# Mutation trials on a minibinder against Bacillus group-specific protein

The target is the group-specific protein from Bacillus.

Target sequence: MKHIKSTLPIQLFEKKYFNIVIAGRTMATIEVLCFDENKYAAQAKIIETNKEISTAVCNPSCFKTLDDALQEIVSLIDEEIKDNDWVKKTIVNTK

Starting binder sequence: SQKAYAKRIKKNYKGLKKFLKDLKKSGKAPKELYKERKKDFKIFKKIYKKAQKAKSKPKDAPTDEEKSIAARILWDAIITAMIYL

Predicted starting complex, target first:
């Protein structure tokens, strides 16, 4: 429900922010763009390399929930950092 | 790495291509906006092709500036899709 008025044809977007932390070290930051409570897209920045990753137009209909967008961007982050030295050192009995 | 970027931008290229088809079919976006997203796609496609060549010819890799431009094009496409699709 939106009660914000403007004299201009504006569109309002909400942003949510998350950190990916492994064993006390922040490995990535996530930004989620939210529109009309049912459209979500995410991007991330890998801290060590300052590299940007996006769920962008991989799903042109956008994700319907925050969790779906988060799952997609987390999967992309996993692939990007799986060979990182810190990540490999901290993996114990996991797959 | 340049291989990881090439893989990711390929997914984005396919998605952006579908986005343009859907945007055109919908007829919901202003004509000028659609033209602008088409222009963006042509720029993105050039960067995508450079990234694919870099898999076997690393000297042809997109620059950091080109990668930044590609990222902005993707975000503009997302915003357009959120509003109209």
């Amino acid at each position: 429900m939106k009660h914000i008025k403007s004299t201009l044809p504006i569109q309002l977007f909400e942003k949510k922010y998350f950190n990916i932390v492994i064993a006390g070290r922040t490995m990535a930051t996530i930004e989620v763009l939210c529109f009309d409570e049912n459209k979500y897209a995410a991007q991330a920045k890998i801290i060590e390399t300052n590299k940007e990753i996006s769920t962008a137009v991989c799903n042109p209909s956008c994700f319907k929930t925050l969790d779906d967008a988060l799952q997609e961007i987390v999967s992309l982050i996993d692939e990007e950092i799986k060979d990182n030295d810190w990540v490999k050192k901290t993996i114990v009995n996991t797959k | 790495s340049q291989k990881a970027y090439a893989k990711r931008i390929k997914k984005n290229y396919k998605g952006l291509k579908k986005f343009l088809k859907d945007l055109k079919k919908s007829g919901k976006a202003p004509k000028e906006l659609y033209k602008e997203r088409k222009k963006d796609f042509k720029i993105f496609k050039k960067i995508y092709k450079k990234a694919q060549k870099a898999k076997s010819k690393p000297k042809d890799a997109p620059t950091d500036e080109e990668k930044s431009i590609a990222a902005r094009i993707l975000w503009d496409a997302i915003i357009t899709a959120m509003i109209y699709l």

All structures and all gains or losses in binding described here are computed predictions, and none has been checked by experiment.

## Trial 1: Ile78 to Gln

Mutating Ile78 to Gln, in binder helix 3, leaves predicted binding unchanged. Isoleucine rests against target Ala41 and Ala56, while glutamine keeps only Ala41. The more polar side chain brings no evident cost or benefit, and the starting design remains the current lead.

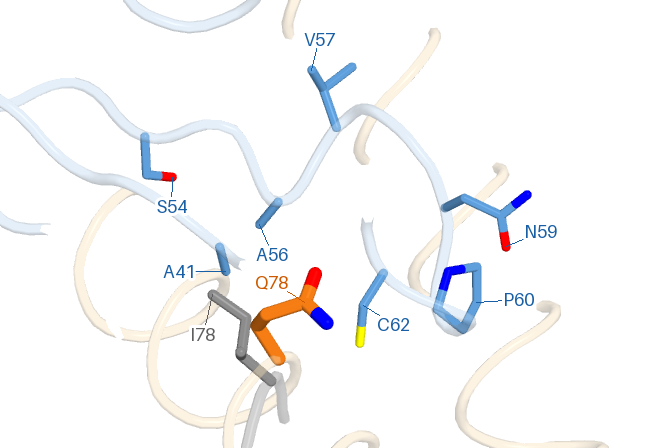
Ile78 to Gln, with the old side chain gray, the new one orange, and target residues including Ala41 and Ala56 blue. Each close-up shows one of several predicted models, with close polar atoms joined by dashes; the description keeps to bonds found in a majority of the models.

## Trial 2: Lys67 to Gln

With Lys67 changed to Gln in helix 3, the design ranks higher. Lysine has no stable partner, whereas glutamine lies against target Lys51 and hydrogen-bonds to it. Binder Asp64 gains a salt bridge to the same lysine, binder Ser68 bonds to the backbone of target Glu52, and binder Arg8 no longer sits close to the like charge of Lys51. Replacing a positive charge with a neutral amide probably makes this patch easier to approach. This design becomes the current lead.

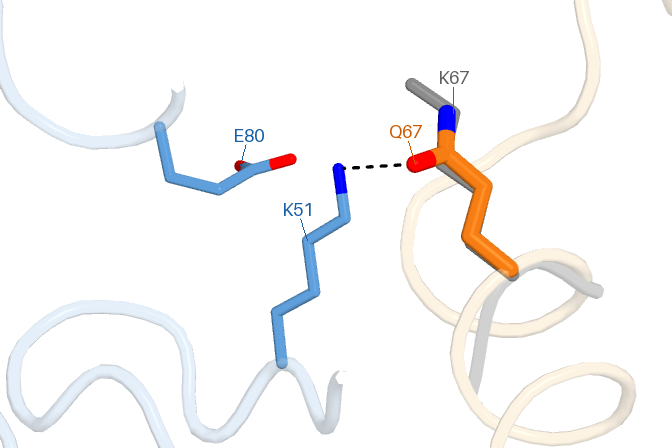
Lys67 to Gln beside target Lys51 and Glu80, with the old binder overlaid on the new pose.

## Trial 3: Lys18 to Phe and Ala71 to Tyr

Lys18 to Phe in helix 1 and Ala71 to Tyr in helix 3 together rank level with the current lead. Phe18 settles against target Asn59. Tyr71 keeps alanine's contacts with target Glu52 and Ile53, reaches Ser54 and hydrogen-bonds to Gln43. These gains may be offset, since binder Asp22 loses its hydrogen bond to target Asn59 and binder Asp64 its salt bridge. Neither mutation is kept.

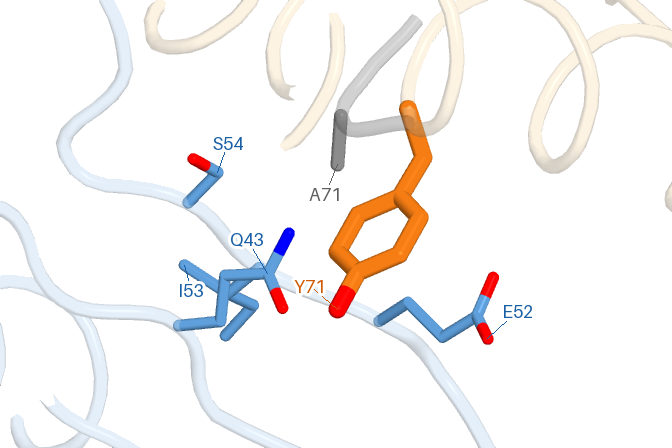
Ala71 to Tyr among target Gln43, Glu52, Ile53 and Ser54.

## Trial 4: Leu16 to Ala

Predicted binding is unchanged when Leu16 in helix 1 becomes Ala. Leucine only grazes target Val57, and alanine makes no lasting contact, so there seems to be little to lose. The current lead keeps leucine.

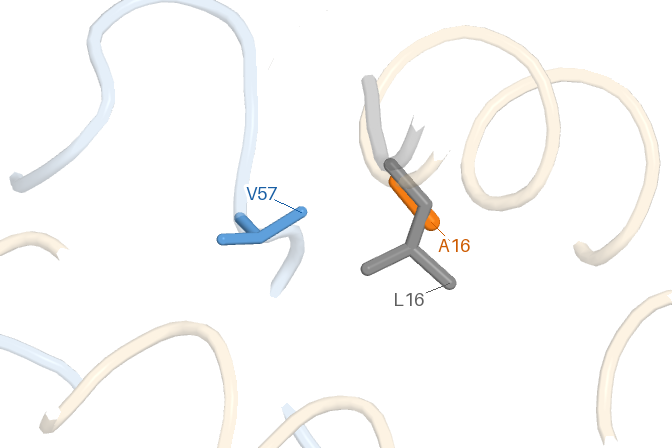
Leu16 to Ala near target Val57.

## Trial 5: Arg8 to Glu and Lys18 to Leu

The helix 1 pair Arg8 to Glu and Lys18 to Leu ranks lower and is dropped. Glu8 still touches target Leu76 but places a negative charge near target Glu72. Leu18, like the lysine before it, only brushes target Asn59. Charge repulsion is a plausible cause, although the two mutations are not tested separately.

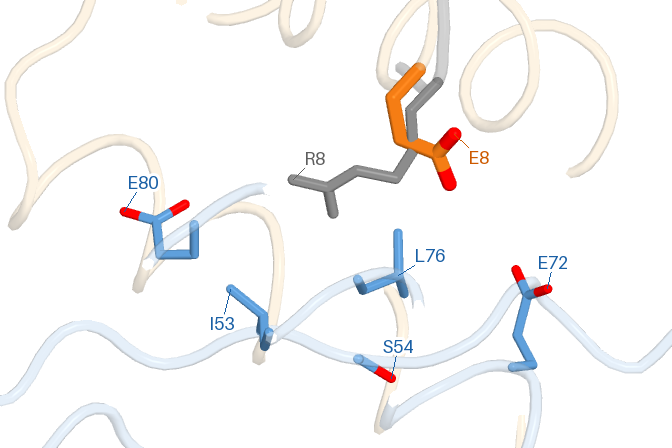
Arg8 to Glu with target Glu72, Leu76 and Glu80.

## Trial 6: Ile79 to Leu and Ala81 to Gly

Changing Ile79 to Leu and Ala81 to Gly in helix 3 makes no clear difference to predicted binding. Residue 79 trades target Leu33 for Phe13, one hydrophobic partner for another. Glycine gives up a marginal contact with target Asn59, and binder Met82 leaves target Ala41. The current lead stands.

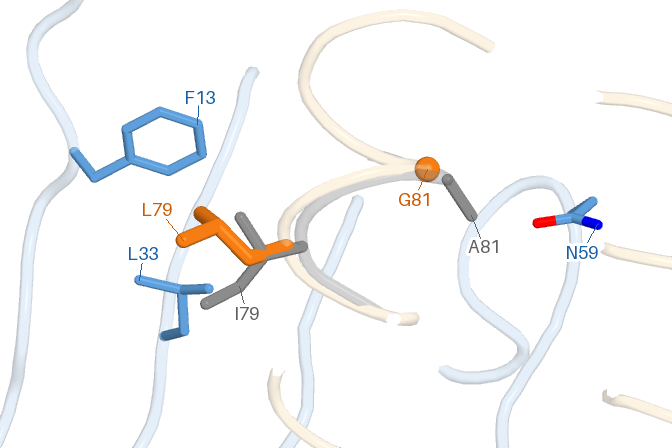
Ile79 to Leu and Ala81 to Gly with target Phe13, Leu33 and Asn59.

## Trial 7: Leu16 to Trp

Leu16 to Trp ranks about the same as the current lead and is not adopted. Even this large ring only skims target Val57. With alanine also tolerated, side-chain size at position 16 appears to matter little in this design.

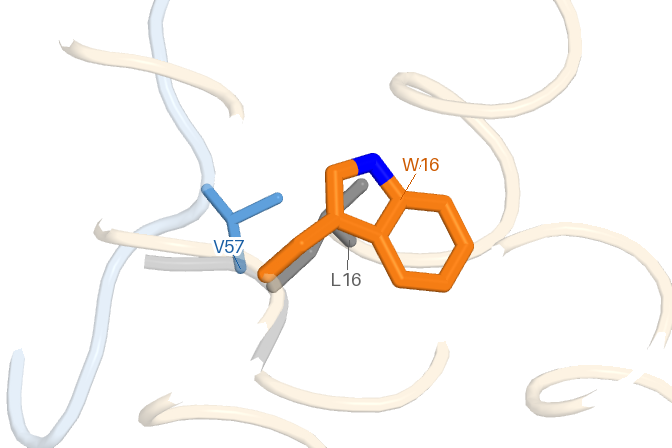
Leu16 to Trp near target Val57.

## Trial 8: Asp64 to Phe

Mutating Asp64 to Phe in helix 3 reduces predicted binding. The ring lies against target Thr49 and Lys51 but cannot replace aspartate's salt bridge to the lysine. Binder Arg8 also comes near that positive charge again, and binder Arg72 loses touch with target Glu52. Charge pairing seems more useful here than added nonpolar surface, and Asp64 stays.

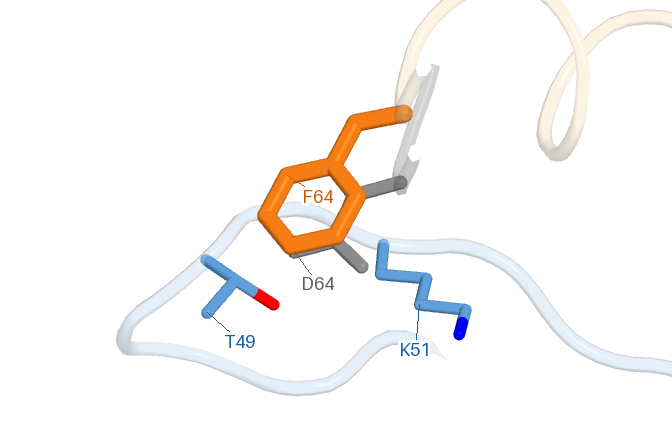
Asp64 to Phe beside target Thr49 and Lys51.

## Trial 9: Phe19 to Arg

A design with Phe19 changed to Arg in helix 1 is predicted to bind worse. Phenylalanine lightly touches target Val57 and Asn59. Arginine instead hydrogen-bonds to the backbone of target Cys58, while binder Met82 loses contact with target Ala41. The ring may help support the binder's own helices, but the contacts do not establish this. Phe19 is retained.

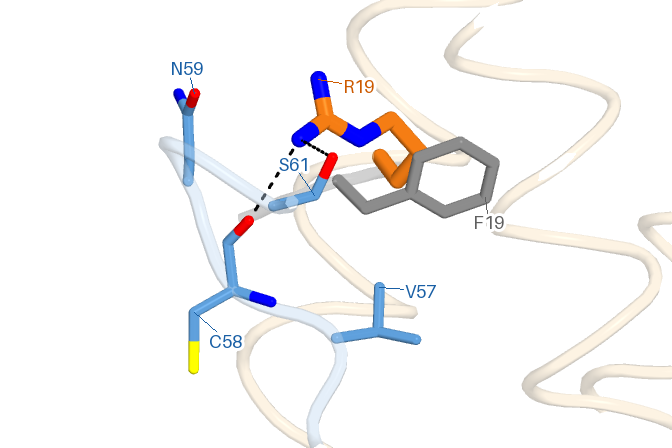
Phe19 to Arg with target Val57, Cys58 and Asn59.

## Trial 10: Ser68 to Thr and Asp76 to Lys

Ser68 to Thr and Asp76 to Lys, both in helix 3, together improve predicted binding. Threonine sits against target Glu52 and hydrogen-bonds to its backbone, just as serine does. Residue 76 has no stable target partner before or after, and binder Arg72 stops resting on Glu52. The contacts do not explain the gain, and this trial alone cannot assign it to either mutation. Both enter the current lead.

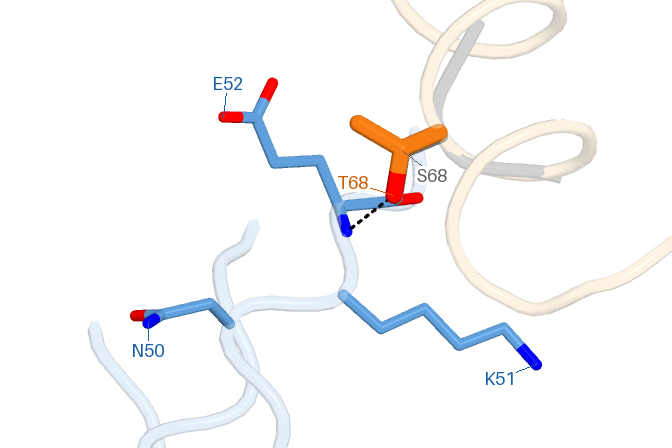
Ser68 to Thr beside target Asn50, Lys51 and Glu52.

## Trial 11: Asp64 to Ser

Asp64 to Ser ranks lower and is set aside. Serine still touches target Lys51, but the salt bridge is gone. A small polar residue and a large aromatic one have now both lost ground here, which points to the negative charge as the useful feature.

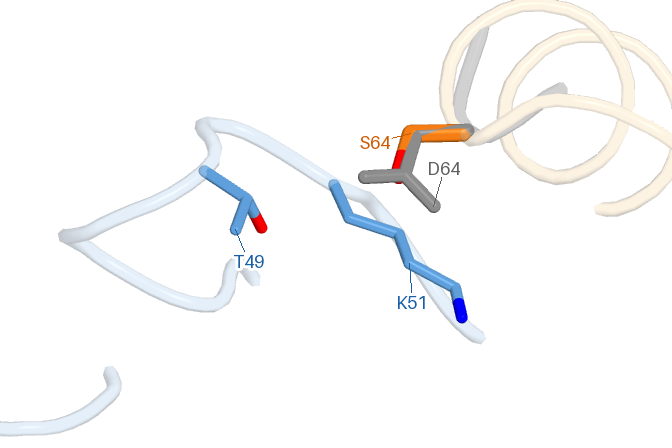
Asp64 to Ser beside target Thr49 and Lys51.

## Trial 12: Thr68 to Ser

Reverting Thr68 to Ser leaves predicted binding essentially unchanged. The hydrogen bond to the backbone of target Glu52 persists, and binder Arg72 touches that residue again. Because Lys76 is still present, it probably accounts for the gain in trial 10, perhaps through longer-range attraction to the acidic target or an effect on the binder's helix. The current lead keeps Thr68.

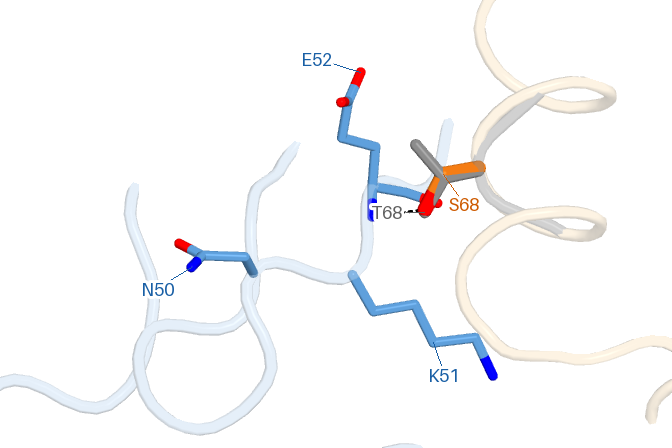
Thr68 to Ser beside target Asn50, Lys51 and Glu52.

## Trial 13: Ile78 to Gln

Ile78 to Gln, now made in a binder carrying Gln67, Thr68 and Lys76, ranks higher. Isoleucine contacts target Ala41 and Val57. Glutamine keeps both, adds Ala56, and hydrogen-bonds to target Ser54 and Thr55, including the Thr55 backbone. Binder Ala77 also meets target Val57, while binder Met82 leaves target Cys62.

The same mutation forms none of these hydrogen bonds in trial 1. The intervening changes may seat the helix so that the amide can reach its partners, repaying the cost of burying a polar group. Gln78 joins the current lead.

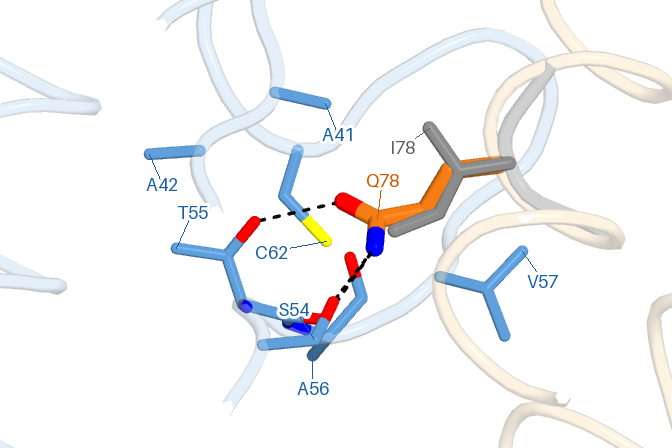
Ile78 to Gln among target Ala41, Ser54, Thr55, Ala56 and Val57.

## Trial 14: Leu16 to Met and Ile83 to Leu

Predicted binding is reduced with Leu16 changed to Met and Ile83 to Leu. Met16 preserves the contact with target Val57. Leu83, at the end of helix 3, stays against target Gln11 and Phe13 and adds a hydrogen bond from its backbone to Gln11. Binder Met82 shifts from target Ala41 to Leu33. These small changes give no clear cause, and neither mutation is carried forward.

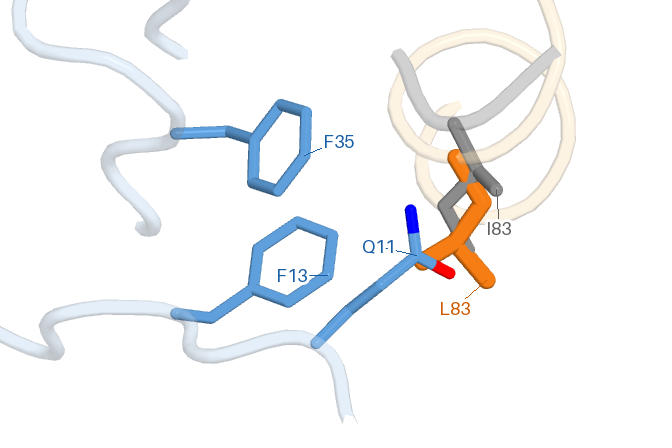
Ile83 to Leu with target Gln11, Phe13 and Phe35.

## Trial 15: Thr68 to Leu

Thr68 to Leu ranks far lower. Leucine still touches target Glu52 but has no hydroxyl to bond to its backbone. Farther away, binder Ser1, Arg8 and Leu16 lose contacts with target Glu79, Leu76 and Val57, respectively. New contacts at binder Trp75 and Ile79 do not compensate, suggesting that the hydrogen bond helps position the whole binder. Thr68 stays.

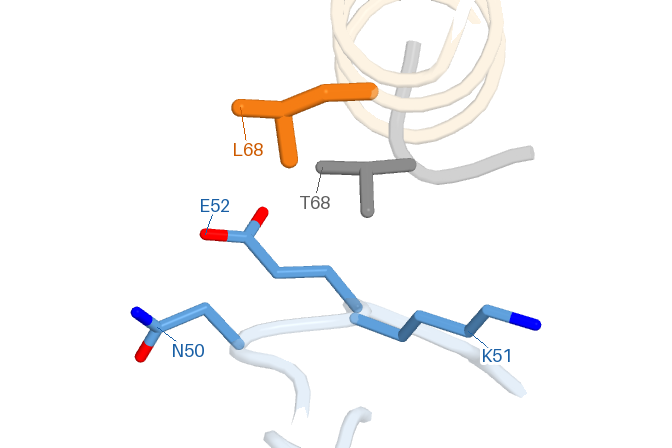
Thr68 to Leu beside target Asn50, Lys51 and Glu52.

## Trial 16: Leu74 to Met

When Leu74 in helix 3 becomes Met, the design is predicted to bind worse. Leucine only grazes target Ser54, Thr55 and Val57, whereas methionine presses against Ala56 and Val57. Binder Leu16 and Ala77 both lose Val57, and binder Ser1 loses its bond to target Glu79. Methionine may win its contacts by displacing others, and it is not kept.

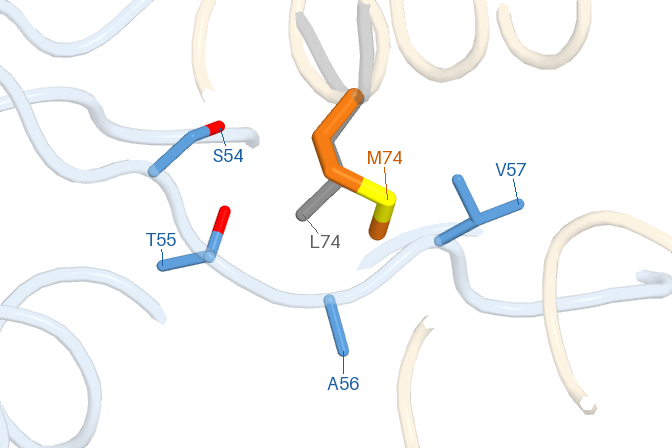
Leu74 to Met with target Ser54, Thr55, Ala56 and Val57.

## Trial 17: Gly15 to Phe and Ala71 to Arg

Combining Gly15 to Phe in helix 1 with Ala71 to Arg greatly reduces predicted binding. Gly15 is just within reach of target Val57, while Phe15 lies on Pro60. Arg71 bonds to the backbone of target Glu52 and reaches Val57, but loses alanine's fit against Ile53 and brings positive charge near Lys51. The binder shifts on the target, and its Arg8 loses both Leu76 and a salt bridge to Glu80.

Tyrosine is tolerated at position 71 in trial 3, so repulsion there or crowding at position 15 seems likelier than size at 71 alone. Both mutations are discarded.

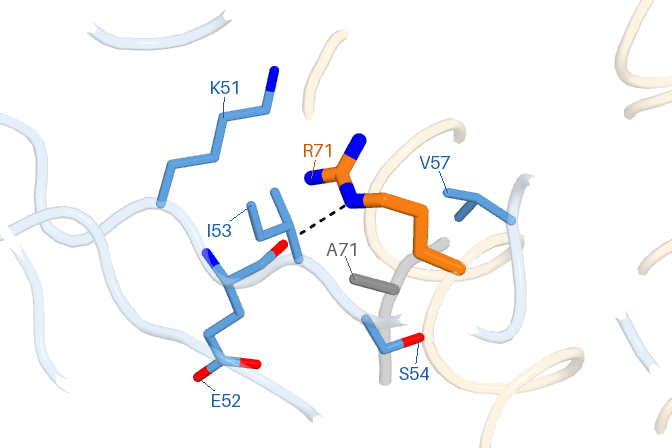
Ala71 to Arg with target Lys51, Glu52, Ile53 and Val57.

## Trial 18: Arg8 to Lys

Arg8 to Lys is predicted to bind much worse. Lysine keeps both the contact with target Leu76 and the salt bridge to Glu80, so local contacts do not account for the drop. Elsewhere, binder Ser1 and Leu16 lose target Glu79 and Val57, and binder Met82 moves from target Ala41 to Leu33 and Cys34. Arginine's longer reach and broad charged group may hold an alignment that lysine cannot. Arg8 remains.

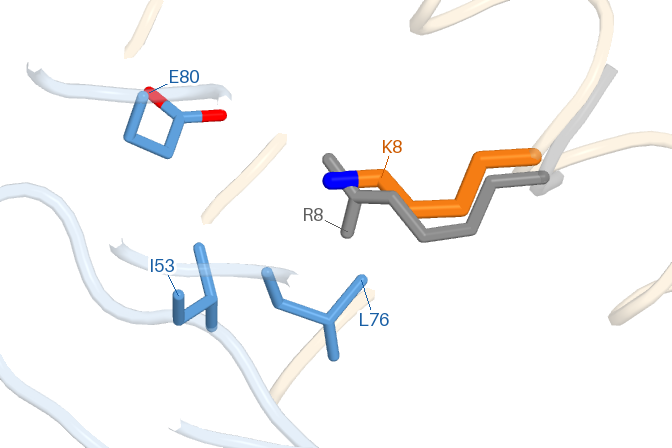
Arg8 to Lys with target Ile53, Leu76 and Glu80.

## Trial 19: Thr68 to Lys

Mutating Thr68 to Lys sharply reduces predicted binding. Lysine loses both the contact and the backbone hydrogen bond with target Glu52, and merely brushes Asn50. Binder Ser1 releases target Glu79, and binder Leu16 and Phe19 leave target Val57. As with leucine, removing the short hydroxyl side chain appears to unsettle distant contacts. The current lead stands.

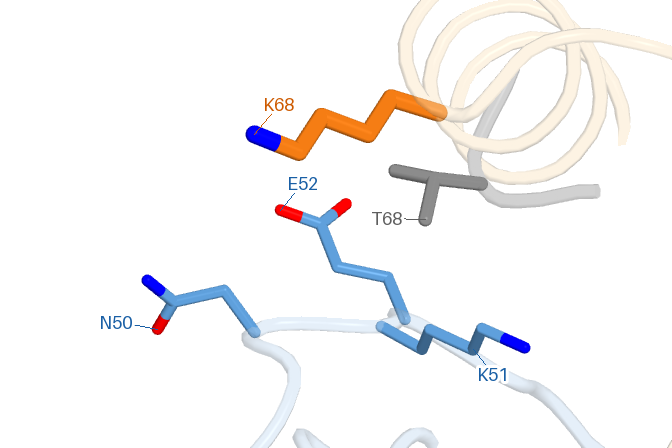
Thr68 to Lys beside target Asn50, Lys51 and Glu52.

## The resulting design

The best design is that of trial 13, carrying Lys67 to Gln, Ser68 to Thr, Asp76 to Lys and Ile78 to Gln. It ranks far higher than the start, and its interface is predicted with confidence.

Final binder sequence: SQKAYAKRIKKNYKGLKKFLKDLKKSGKAPKELYKERKKDFKIFKKIYKKAQKAKSKPKDAPTDEEQTIAARILWKAQITAMIYL

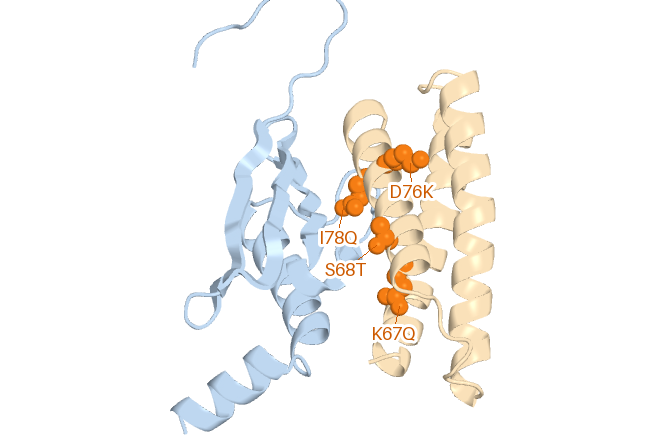
The final complex, with the target pale blue, the binder pale orange and the side chains that differ from the start as orange spheres.

## What this target wants from a binder

The predictions favor a helix 3 that matches the polar groups along target residues 51 to 55. Target Lys51 is best met by a negative charge at binder position 64 and a neutral amide at 67. Position 68 calls for Ser or Thr to bond to the backbone of target Glu52. Glutamine is favored at 78 when it can reach target Ser54 and Thr55, and Lys seems preferable to Asp at 76 despite making no stable contact.

In the model, binder Trp75, Ile79, Met82 and Ile83 cover the hydrophobic surface around target Phe13, Leu33, Phe35 and Ala41, though the trials test this patch only lightly. On helix 1, the predictions favor Phe at 19 and specifically Arg at 8, facing target Leu76 and Glu80.

They disfavor removing the charge at 64, putting long side chains without a hydroxyl at 68, using Met at 74, and combining Phe15 with Arg71 or Met16 with Leu83. A new local contact is a poor guide by itself, since several lower-ranking designs gain one while losing others elsewhere.